Q: What surface of the target does this binder cover?

A: A face built from helices, where aromatic side chains lie among charged lysines, glutamates and aspartates. It belongs to a HEAT repeat domain-containing protein from Thermococci.

Q: Here is the target sequence, possibly one domain of that protein: MQEWYRSRALYDGVMKLVKSHRFDEALELVEKIPDNKVKSMALNQIVVELVKAGEDYSKALTRAIEAAMNVTGQNESTKTLMGLAFDLLELGMVDDALKIAEYISDLSNRAKVEAEVALKLAEKGEVAQAMEIIENILDEDVKTWATSRLANKL

And here is the starting design, a 64-residue minibinder: MRKLTPAEKRKAIYYVLYDPYDTDDADPDILAAAARLARQIIRSGDPWARREAREFLRRLRERQ

A model of the two together, with the target as the first chain:
Amino acid sequence: MQEWYRSRALYDGVMKLVKSHRFDEALELVEKIPDNKVKSMALNQIVVELVKAGEDYSKALTRAIEAAMNVTGQNESTKTLMGLAFDLLELGMVDDALKIAEYISDLSNRAKVEAEVALKLAEKGEVAQAMEIIENILDEDVKTWATSRLANKL
Amino acid sequence: MRKLTPAEKRKAIYYVLYDPYDTDDADPDILAAAARLARQIIRSGDPWARREAREFLRRLRERQ
């Protein structure tokens, strides 16, 4: 109870700092959030806003992945990683989304990120890279679906 | 029903197929579009996509 309210208050403080482009202060404050899920969500937002601002996000991304791995429960950790991966993919950060997929231990959910990365690459004309990613997908159902989707784009 | 932007339509697809976001704070218009898309996929999608669409609709019902 108390940790939830404290975590939400700190989250709001982090978001205010991010909105003001005070990213170093946001990164310092985010580490004080006691709930790991709330901390991870805040770090994901810092990464997204750094990318949008065109600023160096590498340190924030490393921390966001570490925080997501510390979230209690594999399902919650996976969902946190997937959300960041899809947000970054929508911002054009293909290589970062693919890197995040490596931290997802659930093969089905990892495959979902990999499949969407491949399809976005194919949309950009990077078909050879898209095919390589799909070939390395370990979930056979997702791989079959992604292969069919890629073939329809060609 | 309001017209969705291309980004909002992609988000609807993501809800149905990938489930990468918490739906508690989701835009109800995007969720409505996702539900319509899920029903279309169930009728004519490939087997994996149909399974994901059924699971999405199940999760949506359980939240009500």

How do they meet?

A: The binder's first helix sets Y14 and Y18 against target F86, the following loop reaches target K79 and D87, and W48 in the third helix rests on target W145. All structures and binding outcomes here are computed rather than measured. Each step mutates the binder and is compared with the parent, the best design so far.

Q: The first step is Y18H. Should I worry about binding?

A: Yes, it is predicted to worsen greatly. Binder Y18 lies against target F86, K112, E116 and W145 and hydrogen-bonds to E116. The smaller histidine may fill that space less well in this parent, but the variant has no reliable placement on the target to confirm it.

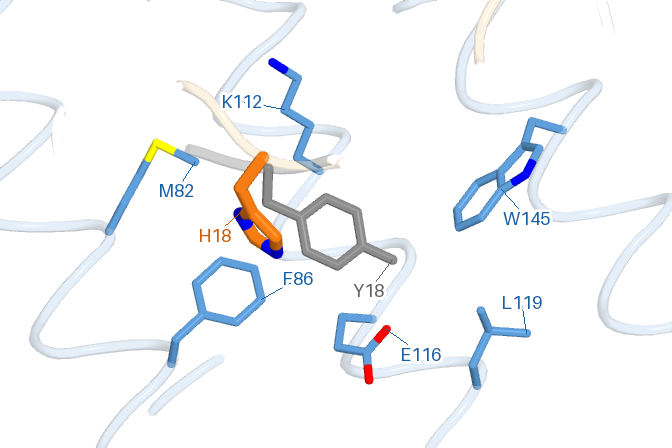
Y18H laid onto the parent's pose, with the old side chain gray, the new one orange and target residues, including F86, E116 and W145, blue. The close-ups each come from a single predicted structure, whose polar contacts are dashed; the text goes by what most predictions agree on, which may be fewer bonds.

Q: Does pairing R10K with Y18H improve or worsen binding?

A: It worsens predicted binding sharply. Binder R10, in the first helix, forms a salt bridge with target E90. Lysine keeps the charge with a shorter reach, but does not rescue the histidine here, and the binding arrangement is uncertain.

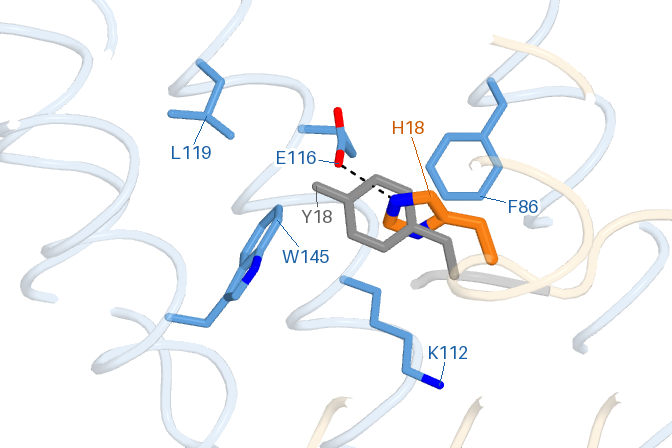
Y18H among target F86, K112, E116 and W145.

Q: Is D19Y a favourable mutation?

A: No, it is predicted to be unfavourable. Binder D19, in the loop, forms a salt bridge with target K79. Losing the negative charge probably costs that attraction, although the tyrosine's own contacts cannot be established.

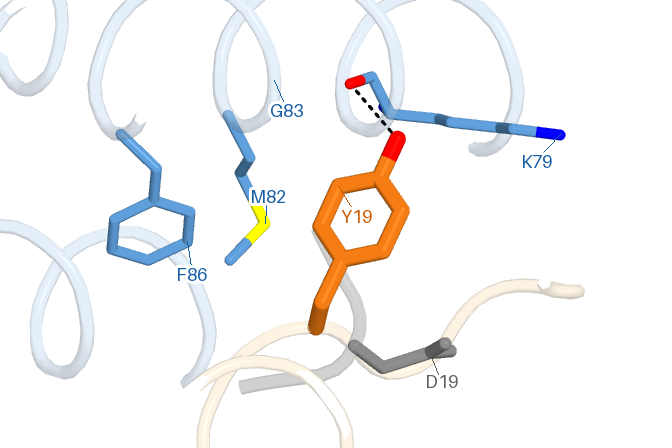
D19Y near target K79, M82, G83 and F86.

Q: Could Y14R, L17F and D29L together wreck binding?

A: Yes, the prediction is far worse. Binder Y14 rests on target F86 and hydrogen-bonds to E90 and E116. Binder L17 touches target W145, while D29, in the binder's second helix, has no lasting contact. Losing the tyrosine is a plausible cause, but the mutations come together and give no dependable complex.

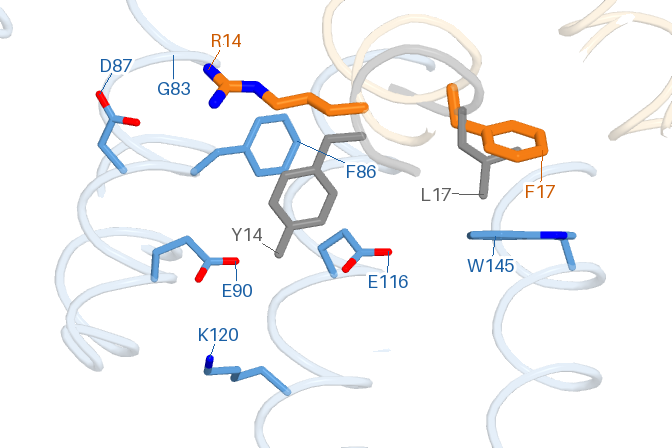
Y14R and L17F with target F86, E90, E116 and W145.

Q: Does A49S help or hurt?

A: It hurts predicted binding badly. Binder A49, in the third helix, only grazes target W145, and the serine variant cannot be placed with confidence. So light a contact does not explain so large a loss.

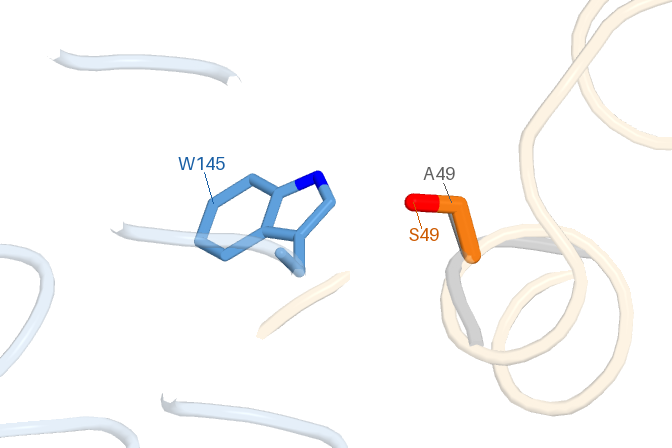
A49S laid onto the parent's pose beside target W145.

Q: Would you call Y21W, W48R and E52R a favourable combination?

A: No, it is modelled as strongly unfavourable. In the parent, loop residue Y21 hydrogen-bonds to target D87, W48 lies against target K112, D141, V142 and W145, and E52 pairs with target K112. The mutations remove a hydroxyl and a broad ring and may crowd positive charges near that lysine. With no trustworthy arrangement, none can be singled out.

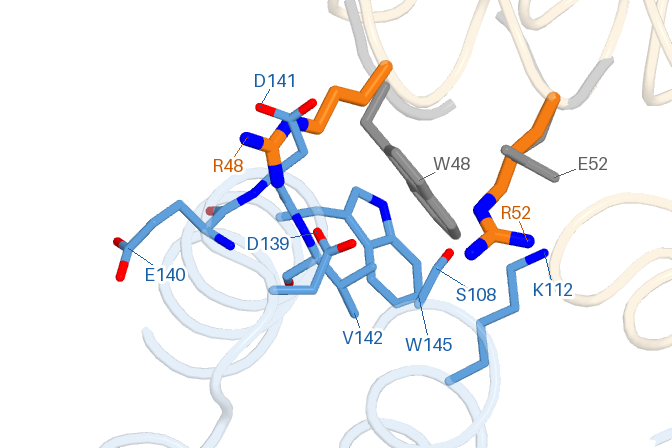
W48R and E52R laid onto the parent's pose near target K112, D141, V142 and W145.

Q: Should I be concerned about E52Q?

A: No, it should enhance binding, and this variant becomes the parent. The salt bridge from binder E52 to target K112 gives way to a faint glutamine contact, and binder D46 stops packing against target W145. Those losses do not explain the gain, but they suggest that this salt bridge is dispensable.

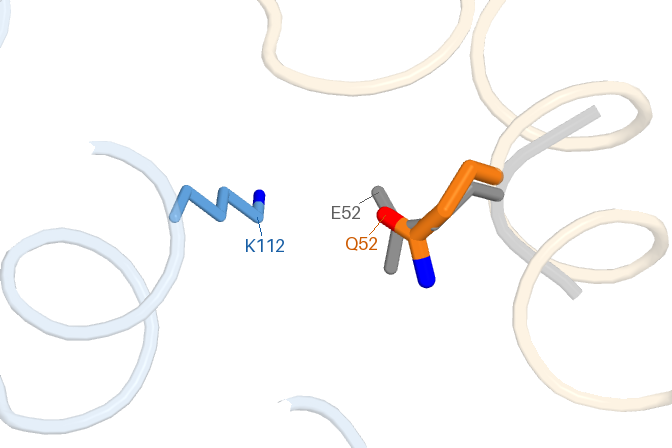
E52Q beside target K112.

Q: With Q52 in place, does A49S improve or worsen binding?

A: It again worsens the prediction greatly. Binder A49 still just brushes target W145, and the variant finds no convincing position. Serine favours helices less than alanine does, which might matter in this sequence, but the contacts offer no explanation.

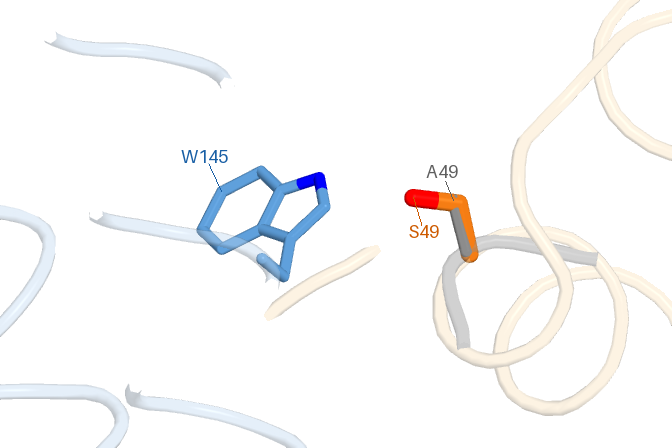
A49S overlaid on the parent's pose next to target W145.

Q: Are R10K and Y18H favourable on this parent?

A: Yes, predicted binding improves, and both are carried forward. Binder K10 still touches target E90, but the salt bridge moves to target E116. Binder H18 keeps the tyrosine's contacts with target F86, K112, E116 and W145, including the hydrogen bond. Hydrogen bonds from binder Y14 to target E116 and from binder D46 to target W145 disappear.

The same pair fares far worse on the starting design, which differs only at binder position 52. Its effect therefore depends on E52Q, perhaps through the balance of charge around target K112 and E116.

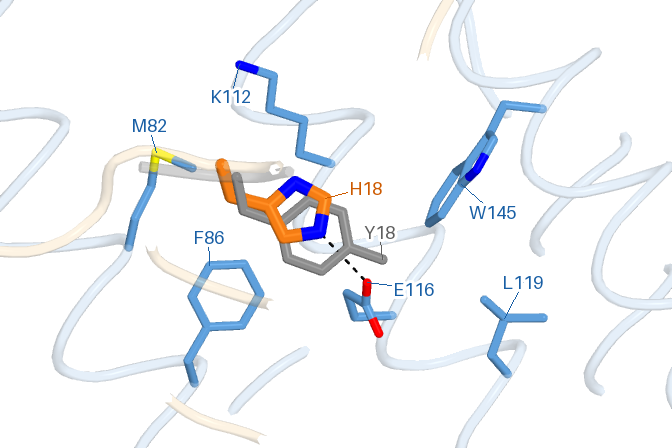
Y18H with target M82, F86, K112, E116 and W145.

Q: Do K10Q, A49L and R51Q put binding at risk?

A: Yes, it is expected to fall steeply. The glutamines remove the charges behind the parent's salt bridges from K10 to target E116 and from third-helix R51 to target D141. Leucine adds bulk beside target W145. Any of these could contribute, and the new contacts are unresolved.

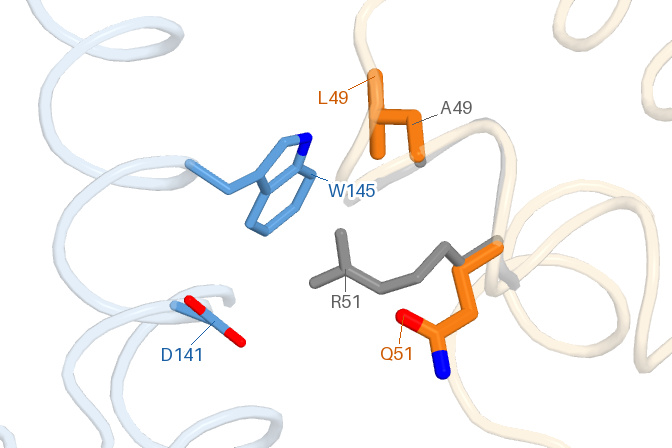
R51Q and A49L laid onto the parent's pose with target D141 and W145.

Q: Does D19Y make the current parent better or worse?

A: Worse, by prediction. Binder Y19 finds no stable partner to replace the salt bridge to target K79, and the backbone hydrogen bond between binder Y21 and that lysine also goes. A setback on two different parents suggests that the aspartate helps anchor the loop.

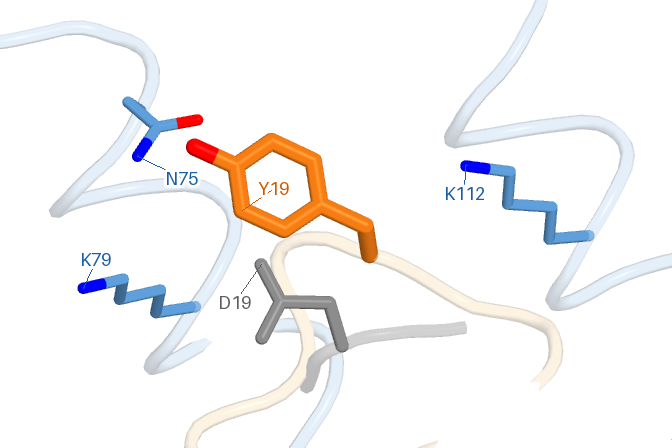
D19Y with target N75, K79 and K112.

Q: Is S44N with A49S a favourable change?

A: No, it is predicted to be very unfavourable. Binder S44, in the second helix, has no persistent target contact, and A49 only skims target W145. The variant's placement is unreliable and the cause unclear, but asparagine evidently does not make the serine acceptable.

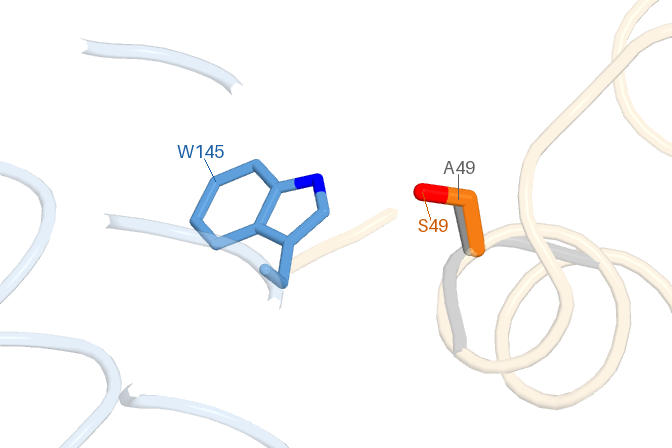
A49S superimposed on the parent's pose near target W145.

Q: Should I worry about H18W with Q52H?

A: Yes, modelled binding is much poorer. Binder H18 nestles among target F86, K112, E116 and W145, whereas Q52 hardly reaches target K112. Tryptophan may be too large for a site that accommodates tyrosine or histidine, but there is no credible complex to inspect, and Q52H may share the blame.

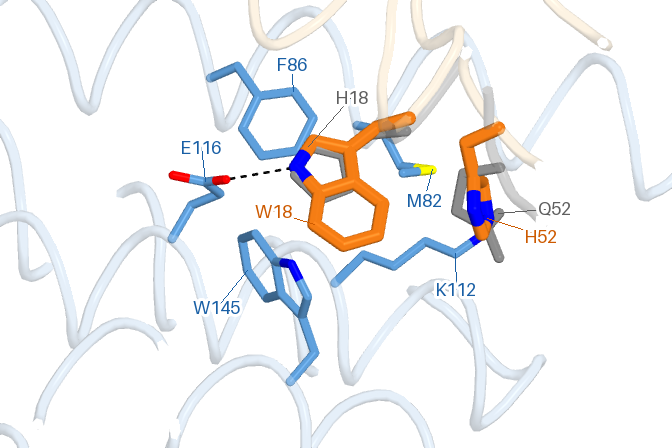
H18W and Q52H among target F86, K112, E116 and W145.

Q: Do Y14L and Q52Y strengthen or weaken binding?

A: They weaken it greatly in the prediction. Leucine lacks both the ring that binder Y14 lays on target F86 and the hydroxyl it offers target E90, while Q52Y adds bulk near target K112. The new arrangement is uncertain. Both steps that replace Y14 fare badly, though neither isolates it.

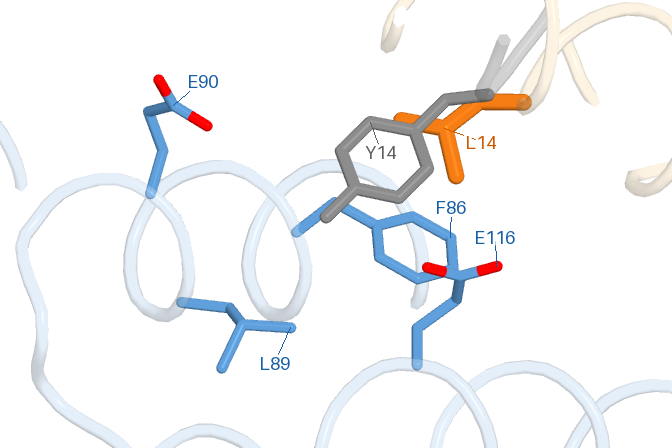
Y14L with target F86, L89, E90 and E116.

Q: Are I13V, P47S and A49S favourable together?

A: Yes, binding is predicted to improve, and all three enter the parent. Binder S49 now hydrogen-bonds to target W145, which alanine only grazed. Binder positions 13 and 47, in the first and third helices, have no sustained target contact before or after.

Since A49S fares badly in every earlier setting, the serine seems to need support. Replacing the rigid proline may let the third helix adjust and aim the hydroxyl, but I13V could also contribute.

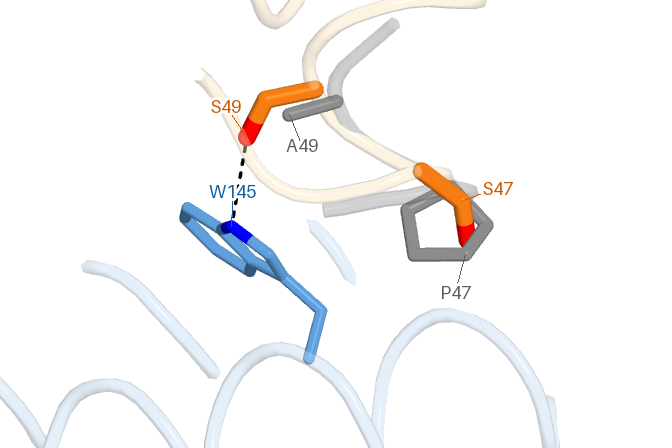
A49S and P47S beside target W145.

Q: Might D46M damage binding?

A: Yes, severely, according to the prediction. Binder D46, in the loop before the third helix, makes only glancing contact with target W145, which does not account for the loss. Aspartate can cap the start of a helix, a role methionine would fill poorly, but the variant gives no reliable complex to check this.

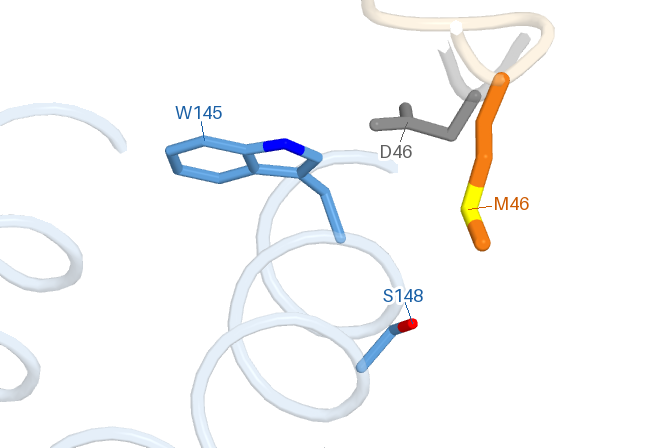
D46M laid onto the parent's pose near target W145 and S148.

Q: Do D25M, D46Y and Q52W improve or worsen binding?

A: They worsen predicted binding by a wide margin. In the parent, loop residues D25 and D46 lightly touch target M41 and W145 respectively, and Q52 brushes target K112. Larger, more hydrophobic side chains may disturb these edges, but their positions are uncertain and their effects cannot be separated.

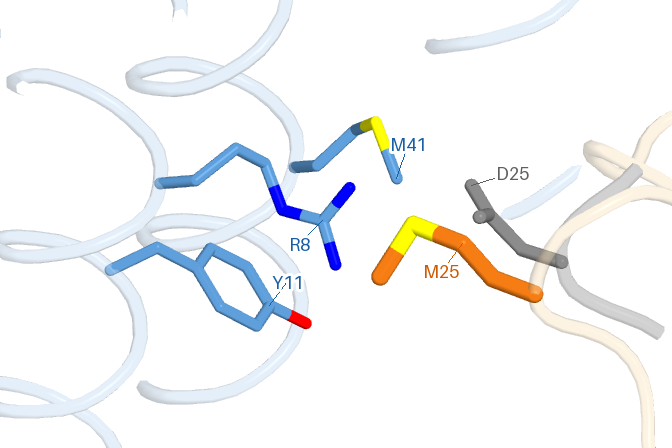
D25M with target R8, Y11 and M41.

Q: Which design comes out best overall?

A: The one carrying R10K, I13V, Y18H, P47S, A49S and E52Q. It is predicted to bind far better than the start, with a confidently modelled interface. Its sequence is: MRKLTPAEKKKAVYYVLHDPYDTDDADPDILAAAARLARQIIRSGDSWSRRQAREFLRRLRERQ

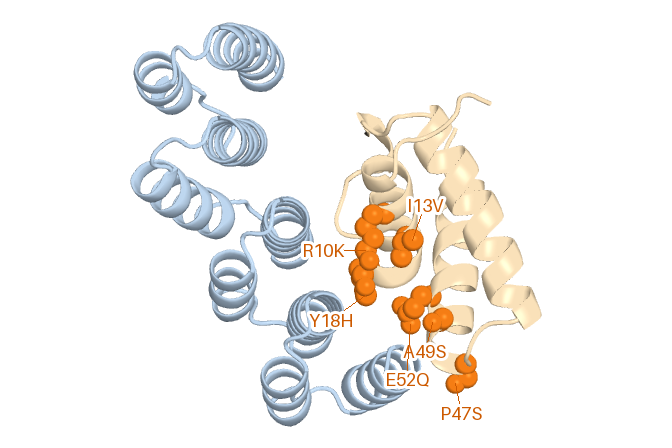
The whole final complex, with the target pale blue, the binder pale orange and side chains that differ from the start as orange spheres.

Q: What does this target want from a binder?

A: The predictions favour rings and nonpolar side chains around target F86 and W145. Binder Y14, H18 and P20 cover the phenylalanine, while L17, H18 and W48 meet the tryptophan. Rings with polar groups suit the nearby acids: binder Y14, H18 and Y21 hydrogen-bond to target E90, E116 and D87 respectively.

Around that centre, they favour complementary charges, with binder D19 facing target K79, D22 facing target K37 and R51 facing target D141. Of these, only D19 is supported by a mutation made alone. Not every salt bridge helps, since neutral glutamine does better than glutamate at binder position 52.

Some preferences are conditional. Binder K10 and H18 help together once Q52 is present, and S49 appears in an improved design only alongside V13 and S47. The predictions favour keeping those groups intact and retaining D19 and D46. Less certainly, because the evidence comes from combined mutations, they favour preserving binder Y14 and W48 and avoiding tryptophan at 18, leucine at 49 and aromatic side chains at 52.